The binder covers a surface made of a proline-rich stretch near the target's N terminus, a helix carrying a leucine among aspartates, and a neighbouring patch rich in aromatic residues. The target is a 2Fe-2S ferredoxin-type domain-containing protein from Acidobacteriota, and the binder is a helical minibinder of 85 residues. All structures and binding effects here are computed, not measured.

Target sequence: MSEQTCPPPPVSETSPSQSDLRDLLDPYERLVPIEIVGKPVEVPEKNRLLRCFQYLSLNTISYGDFCWNGDCTNCQVWYHTEGQSKDDDRTGLSCRMDVIEGMVITSMSPFIKLDRITK

Starting binder, the first working design: GERLERELEYFLEYAREVLRRQGFPVYRTLDELFRRHRRNPDQGYFIFKQYVEAGGEVSPEMREVFRDMFRDHPRLLRNFERLLQ

The two are predicted to dock like this:
């Protein structure tokens, strides 16, 4: 039909930029150290943990299947903090909890894919 | 109307290609797209942003549909409005 005159353009090779993400992060003054499945990283303080994952791996988290409001469990992590027994990991939804300086994340939902960390 | 629905179907096909390239499950219907974007505004925002930056056309009616998806997310809504200037 002649009504279909403007097809969508091809998918771009580039996608969300770090400047776009920076507008979504809560204000922060420094990066804090955490450990993700044995790998030390630095992430923005004072932000939801899932935003910190997005900071580390922009495309896989931005396009991932996350509700960002606690309704699903796709953002689930298991972790401990300094002063806790490492045998008693806690669980949490990374979209609803803030990053904790020094936290050690020992496992994550398979929906969380972090480039150069989780393969 | 039917024009808006066709525009949204074009967007759906674009969104499916973006998700397919990134290795994520693709939407099957417009209803699924709307449901997931209202519940997953980050995914919707970044797909929409990529569509606009790639030269995708956005009618005023389509613009209102997506503005509504972000109504409870002030930072995303602000960024969405900036895209449309």
């Amino acid at each position: 039909m002649s009504e279909q005159t403007c097809p969508p353009p091809p998918v771009s090779e580039t996608s969300p930029s770090q400047s776009d993400l920076r507008d979504l992060l809560d204000p922060y003054e420094r990066l804090v150290p955490i450990e993700i499945v044995g790998k030390p990283v630095e992430v923005p303080e004072k932000n939801r943990l899932l935003r910190c994952f997005q900071y580390l791996s922009l495309n896989t988290i931005s396009y991932g299947d996350f509700c960002w409001n606690g309704d699903c469990t796709n953002c689930q992590v298991w972790y401990h903090t300094e002063g806790q027994s490492k045998d008693d990991d806690r669980t949490g939804l990374s979209c609803r909890m803030d990053v904790i300086e020094g936290m050690v994340i020992t496992s994550m939902s398979p929906f969380i894919k972090l480039d150069r960390i989780t393969k | 109307g039917e024009r808006l629905e066709r525009e949204l179907e074009y967007f759906l096909e674009y969104a499916r290609e973006v998700l397919r390239r990134q290795g994520f499950p693709v939407y099957r219907t417009l209803d699924e797209l709307f449901r997931r974007h209202r519940r997953n505004p980050d995914q919707g925002y970044f797909i929409f942003k990529q569509y606009v930056e790639a030269g995708g056309e956005v009618s005023p009616e389509m613009r209102e549909v997506f503005r509504d998806m972000f109504r409870d997310h002030p930072r995303l809504l602000r960024n969405f409005e900036r895209l449309l200037q």

Round 1 tries E to R at position 17 and D to V at position 42, which badly hurt predicted binding. Binder E17 lies against target V11, while binder D42 forms a salt bridge with target R51 and contacts Q54 and W68. The variant has no reliable pose, so the cause is unclear.

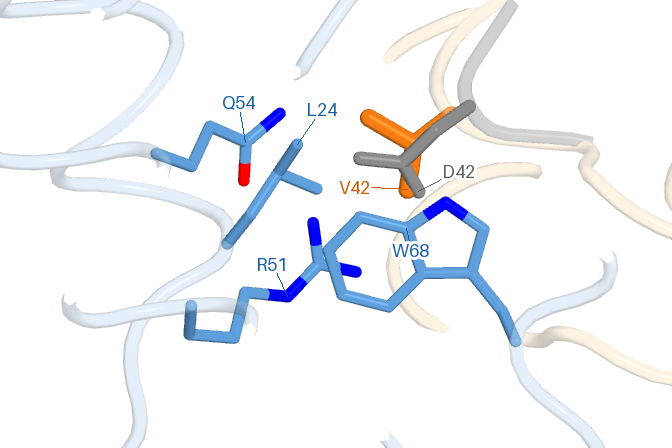
D to V at position 42, overlaid on the earlier pose, with the old side chain gray, the new orange, and target R51, Q54 and W68 blue. These views use one predicted model apiece and draw its polar contacts as dashes; the description keeps to bonds found in a majority of the models.

Round 2, R to Q at position 36 with N to D at position 79, brings a decline in predicted affinity. No pose is trustworthy, but glutamine cannot keep the salt bridge to target D65, and an aspartate near target D20 and D23 may be repelled.

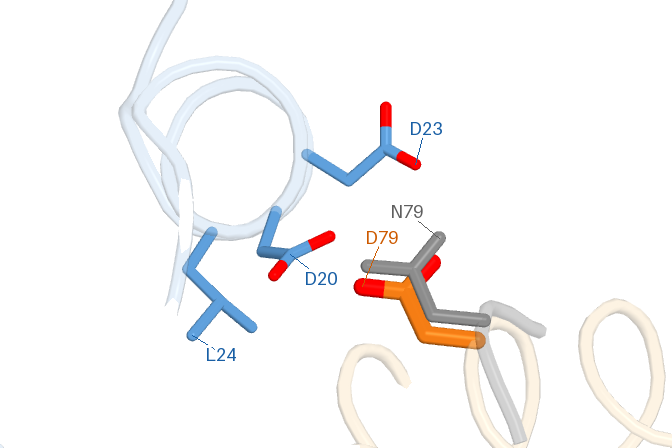
N to D at position 79, with target D20, D23 and L24.

Round 3 concerns R to L at position 36 and L to Q at position 76: modelled binding holds. The salt bridge to target D65 disappears, so it looks dispensable, and binder Q76 still rests on target L24. Ties like this are not carried forward.

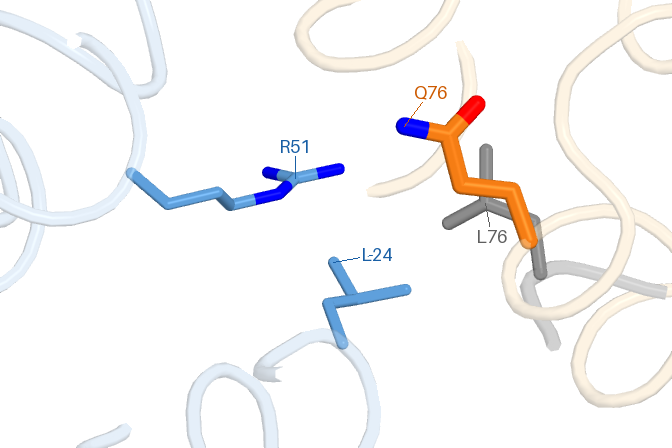
L to Q at position 76, with target L24 and R51.

Introduced in round 4, R to Y at position 21 and R to K at position 75 have little predicted effect. The tyrosine trades contact with target V11 for E13. The lysine keeps the positive charge and the salt bridge to target D26.

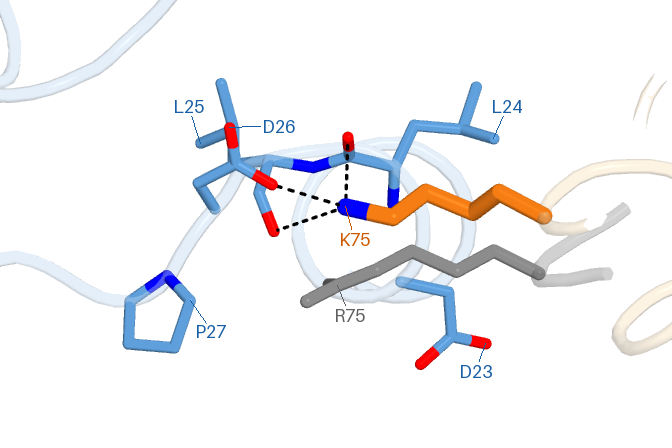
R to K at position 75, with target L24, L25 and D26.

With Y to R at position 10 and I to A at position 47, the modelled complex weakens in round 5. The original side chains sit against target C6 and P8, and Y63, respectively. Losing either packing surface could matter, though the variant cannot be placed confidently.

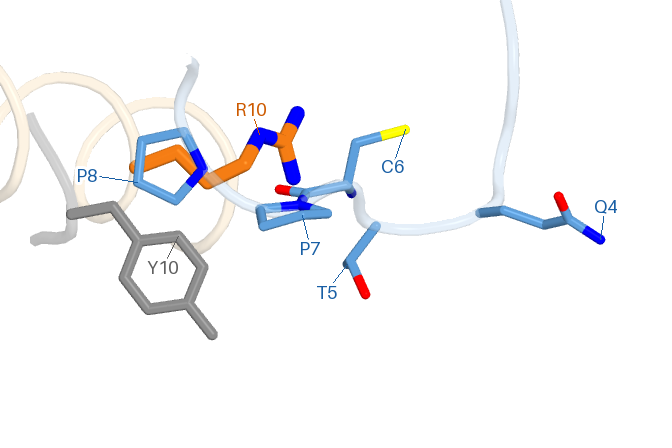
Y to R at position 10, with target C6, P7 and P8.

For round 6, take D to V at position 42 and A to L at position 54: predicted binding hardly changes. The pose does change, with the valine meeting target Q76 in place of R51, Q54 and W68, and position 54 leaving target P9. This says little about either mutation in the original pose.

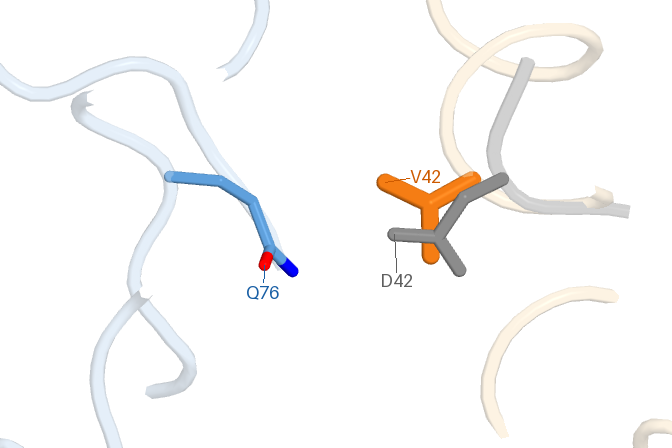
D to V at position 42, with target Q76 and the old binder overlaid on the new pose.

Round 7, R to I at position 21 with L to F at position 76, shows no real departure in predicted affinity. Isoleucine gives up a hydrogen bond to the backbone of target V11 but still touches that residue, and phenylalanine covers target L24. Hydrophobic contact appears sufficient at both sites.

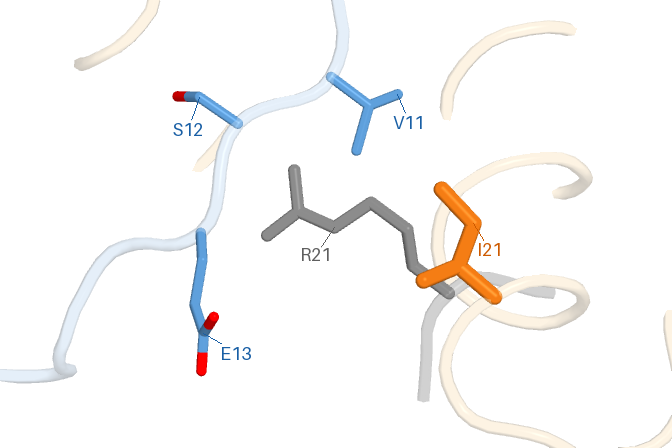
R to I at position 21, with target V11, S12 and E13.

Round 8 concerns Y to Q at position 14 and Q to N at position 22: computed binding worsens. No dependable pose emerges. Removing the ring from target P9 and V11, or shortening the side chain that reaches target Y63, may be responsible.

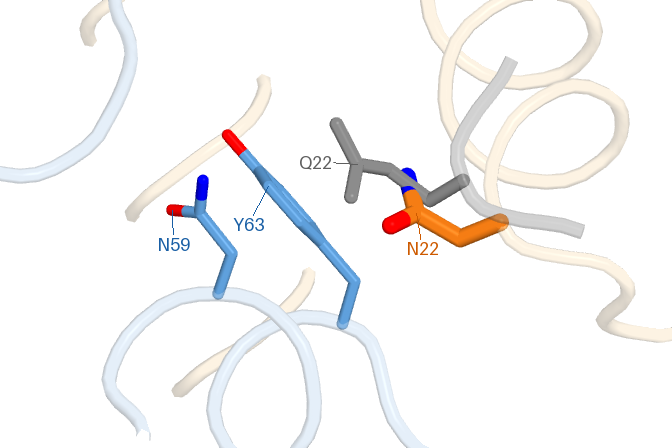
Q to N at position 22, overlaid on the earlier pose, with target N59 and Y63.

In round 9, R to K at position 21 and F to E at position 24 impair predicted binding. Binder R21, which contacts target V11, tolerates other replacements. Suspicion therefore falls on swapping a ring for a charge beside target T60, Y63 and G64, although the new pose is too uncertain to check.

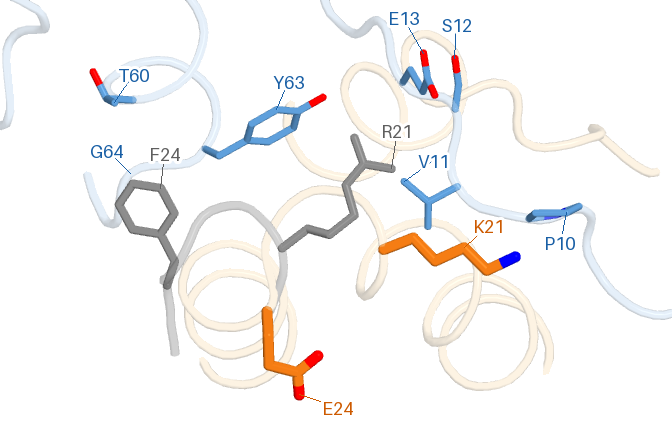
R to K at position 21 and F to E at position 24, overlaid on the earlier pose, with target V11, T60, Y63 and G64.

Owing to Q to R at position 50 and L to V at position 84, the modelled complex strengthens in round 10. Where the glutamine hydrogen-bonds to target Y63, arginine lies along target E13 and P16, bonds to the S15 backbone and forms a salt bridge with D20. Position 84 makes no lasting contact either way, so the arginine is the likelier cause. Both mutations enter the working design.

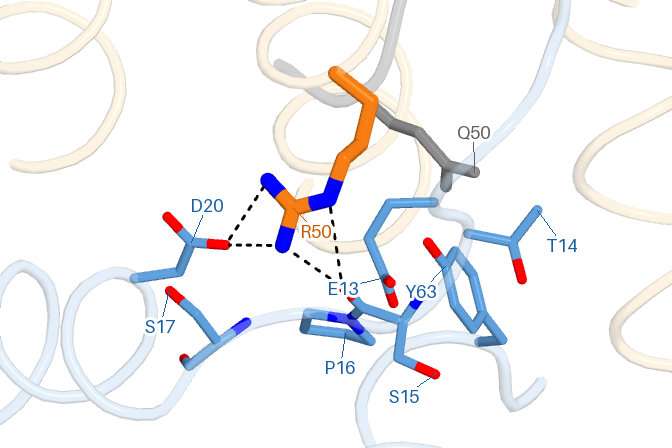
Q to R at position 50, with target E13, S15, P16, D20 and Y63.

Round 11 brings D to V at position 42 and R to A at position 75, which help predicted binding. Valine exchanges the polar bonds to target R51 and Q54 for packing against S62 and W68. Alanine loses the salt bridge to target D26 and only grazes L24. A nonpolar group may suit the tryptophan's surface, but neither mutation is tested alone. Both are kept.

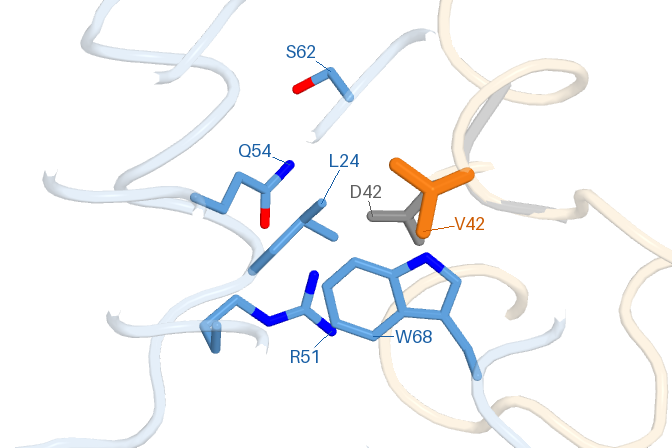
D to V at position 42, with target R51, Q54, S62 and W68.

Round 12, E to R at position 9 with L to N at position 76, gives a steep decline in predicted affinity. Position 9 stays off the interface, while the asparagine only brushes target L24, suggesting that the leucine's packing is missed.

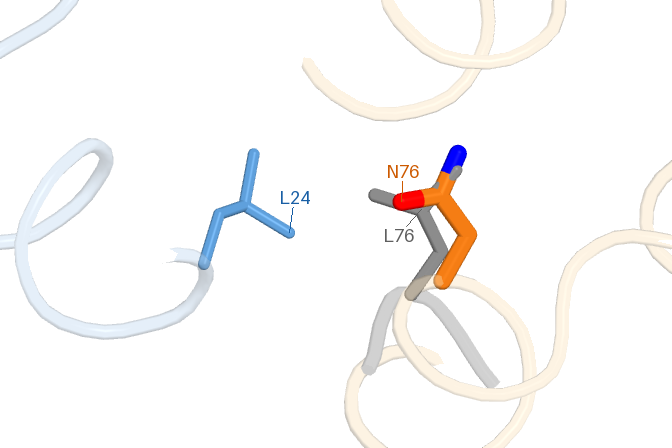
L to N at position 76, with target L24.

Round 13 concerns E to R at position 17 and H to L at position 37: predicted binding improves. Position 17 touches target V11 as before, and position 37 has no stable contact, so neither directly explains it. Elsewhere, binder L19 gains contact with target Y63, and binder R21 and Q43 add hydrogen bonds to the target backbone. Both mutations are kept, so the working design now contains the pair that fares so badly in round 1. Context apparently matters.

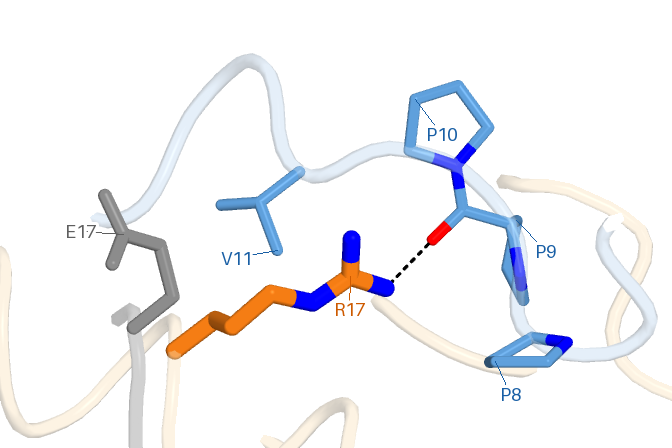
E to R at position 17, with target P8 through V11.

Introduced into this design in round 14, E to R at position 9 and L to N at position 76 again severely impair predicted binding. Position 9 remains uninvolved, and position 76 leaves target L24 for a glancing contact with N69.

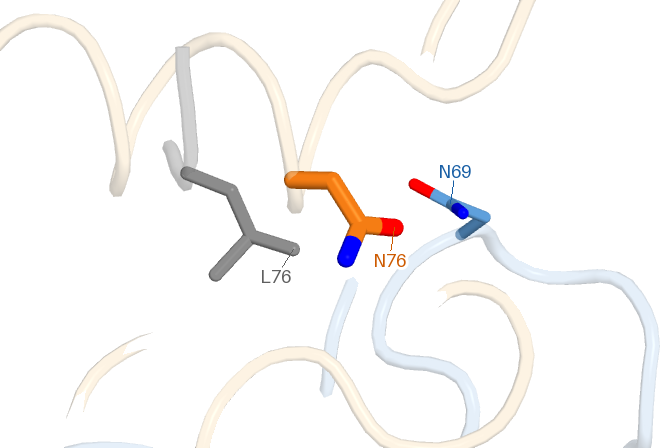
L to N at position 76, with target N69 and the old binder overlaid on the new pose.

With L to R at position 30 and L to N at position 76, the modelled complex weakens in round 15. Position 30 has no settled contact before or after. The asparagine hydrogen-bonds to target N69, which seems not to repay its lost packing on target L24 or the departure of binder V18 and L19 from target Y63.

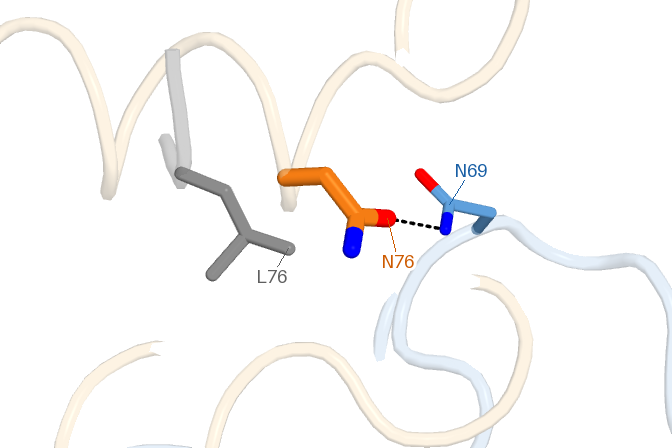
L to N at position 76 beside target N69, with the old binder overlaid on the new pose.

For round 16, take E to R at position 5 and L to N at position 76: they hurt predicted binding greatly. Position 5 stays outside the interface, contact between position 76 and target L24 fades, and binder I47 comes off target Y63.

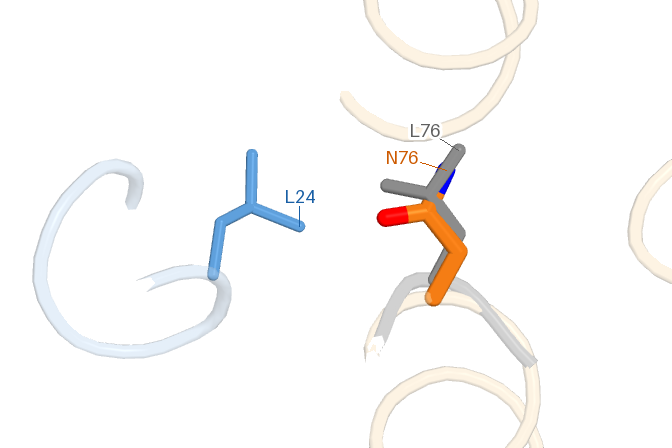
L to N at position 76, shown with target L24.

Round 17, R to E at position 63 with L to N at position 76, produces a large drop in predicted affinity. Position 63 still holds no contact, and position 76 loses target L24. The asparagine is never tested alone, but it loses with every partner. Since glutamine and phenylalanine are tolerated in the starting design, being both short and polar may be its problem.

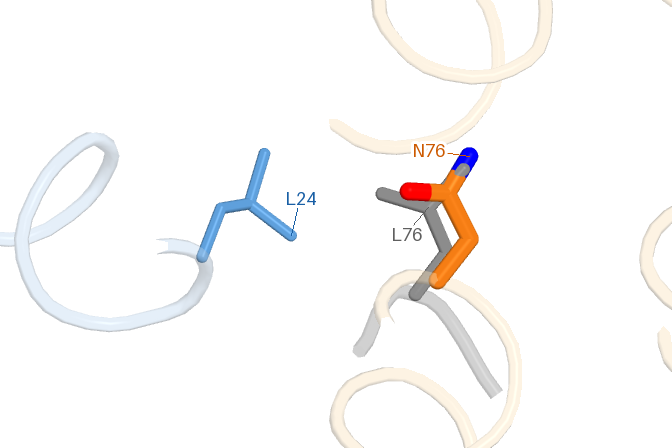
L to N at position 76, alongside target L24.

The best design overall comes from round 13 and carries the mutations of rounds 10, 11 and 13. It has a confidently modelled interface and is predicted to bind far better than the start.

Final binder: GERLERELEYFLEYARRVLRRQGFPVYRTLDELFRRLRRNPVQGYFIFKRYVEAGGEVSPEMREVFRDMFRDHPALLRNFERLVQ

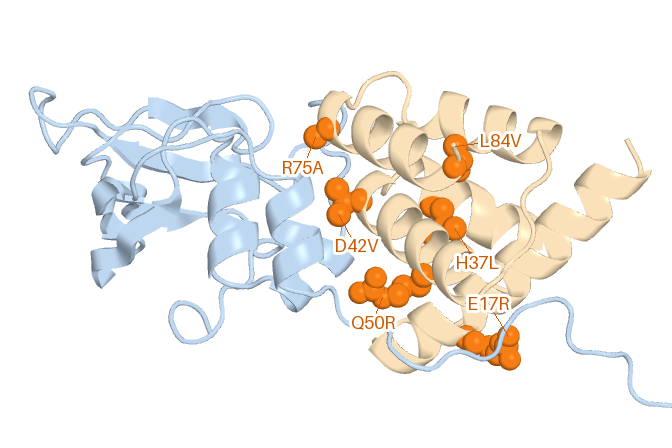
The final complex, with the target pale blue, the binder pale orange and the mutated side chains as orange spheres.

Against this target, the predictions favor broad packing supported by a few polar anchors. Binder Y10 and Y14 lay rings on the target's prolines, and binder V18, L19, Q22, F24 and I47 surround target Y63. Binder F46 and L76 cover target L24, and a small nonpolar residue at position 42 fits against target W68, though its benefit depends on context. Positive side chains at positions 49 and 50 pair with target D20, while the amides of binder N40 and Q43 bond to the target backbone. The salt bridges from positions 36 and 75 look optional, and position 21 accepts quite different side chains.

Bearing in mind that all the evidence comes from paired mutations, the predictions argue against replacing the rings at positions 10, 14 and 24 with polar or charged residues, against an acid at position 79, and most consistently against asparagine at position 76, where they favor a side chain that stays packed against target L24.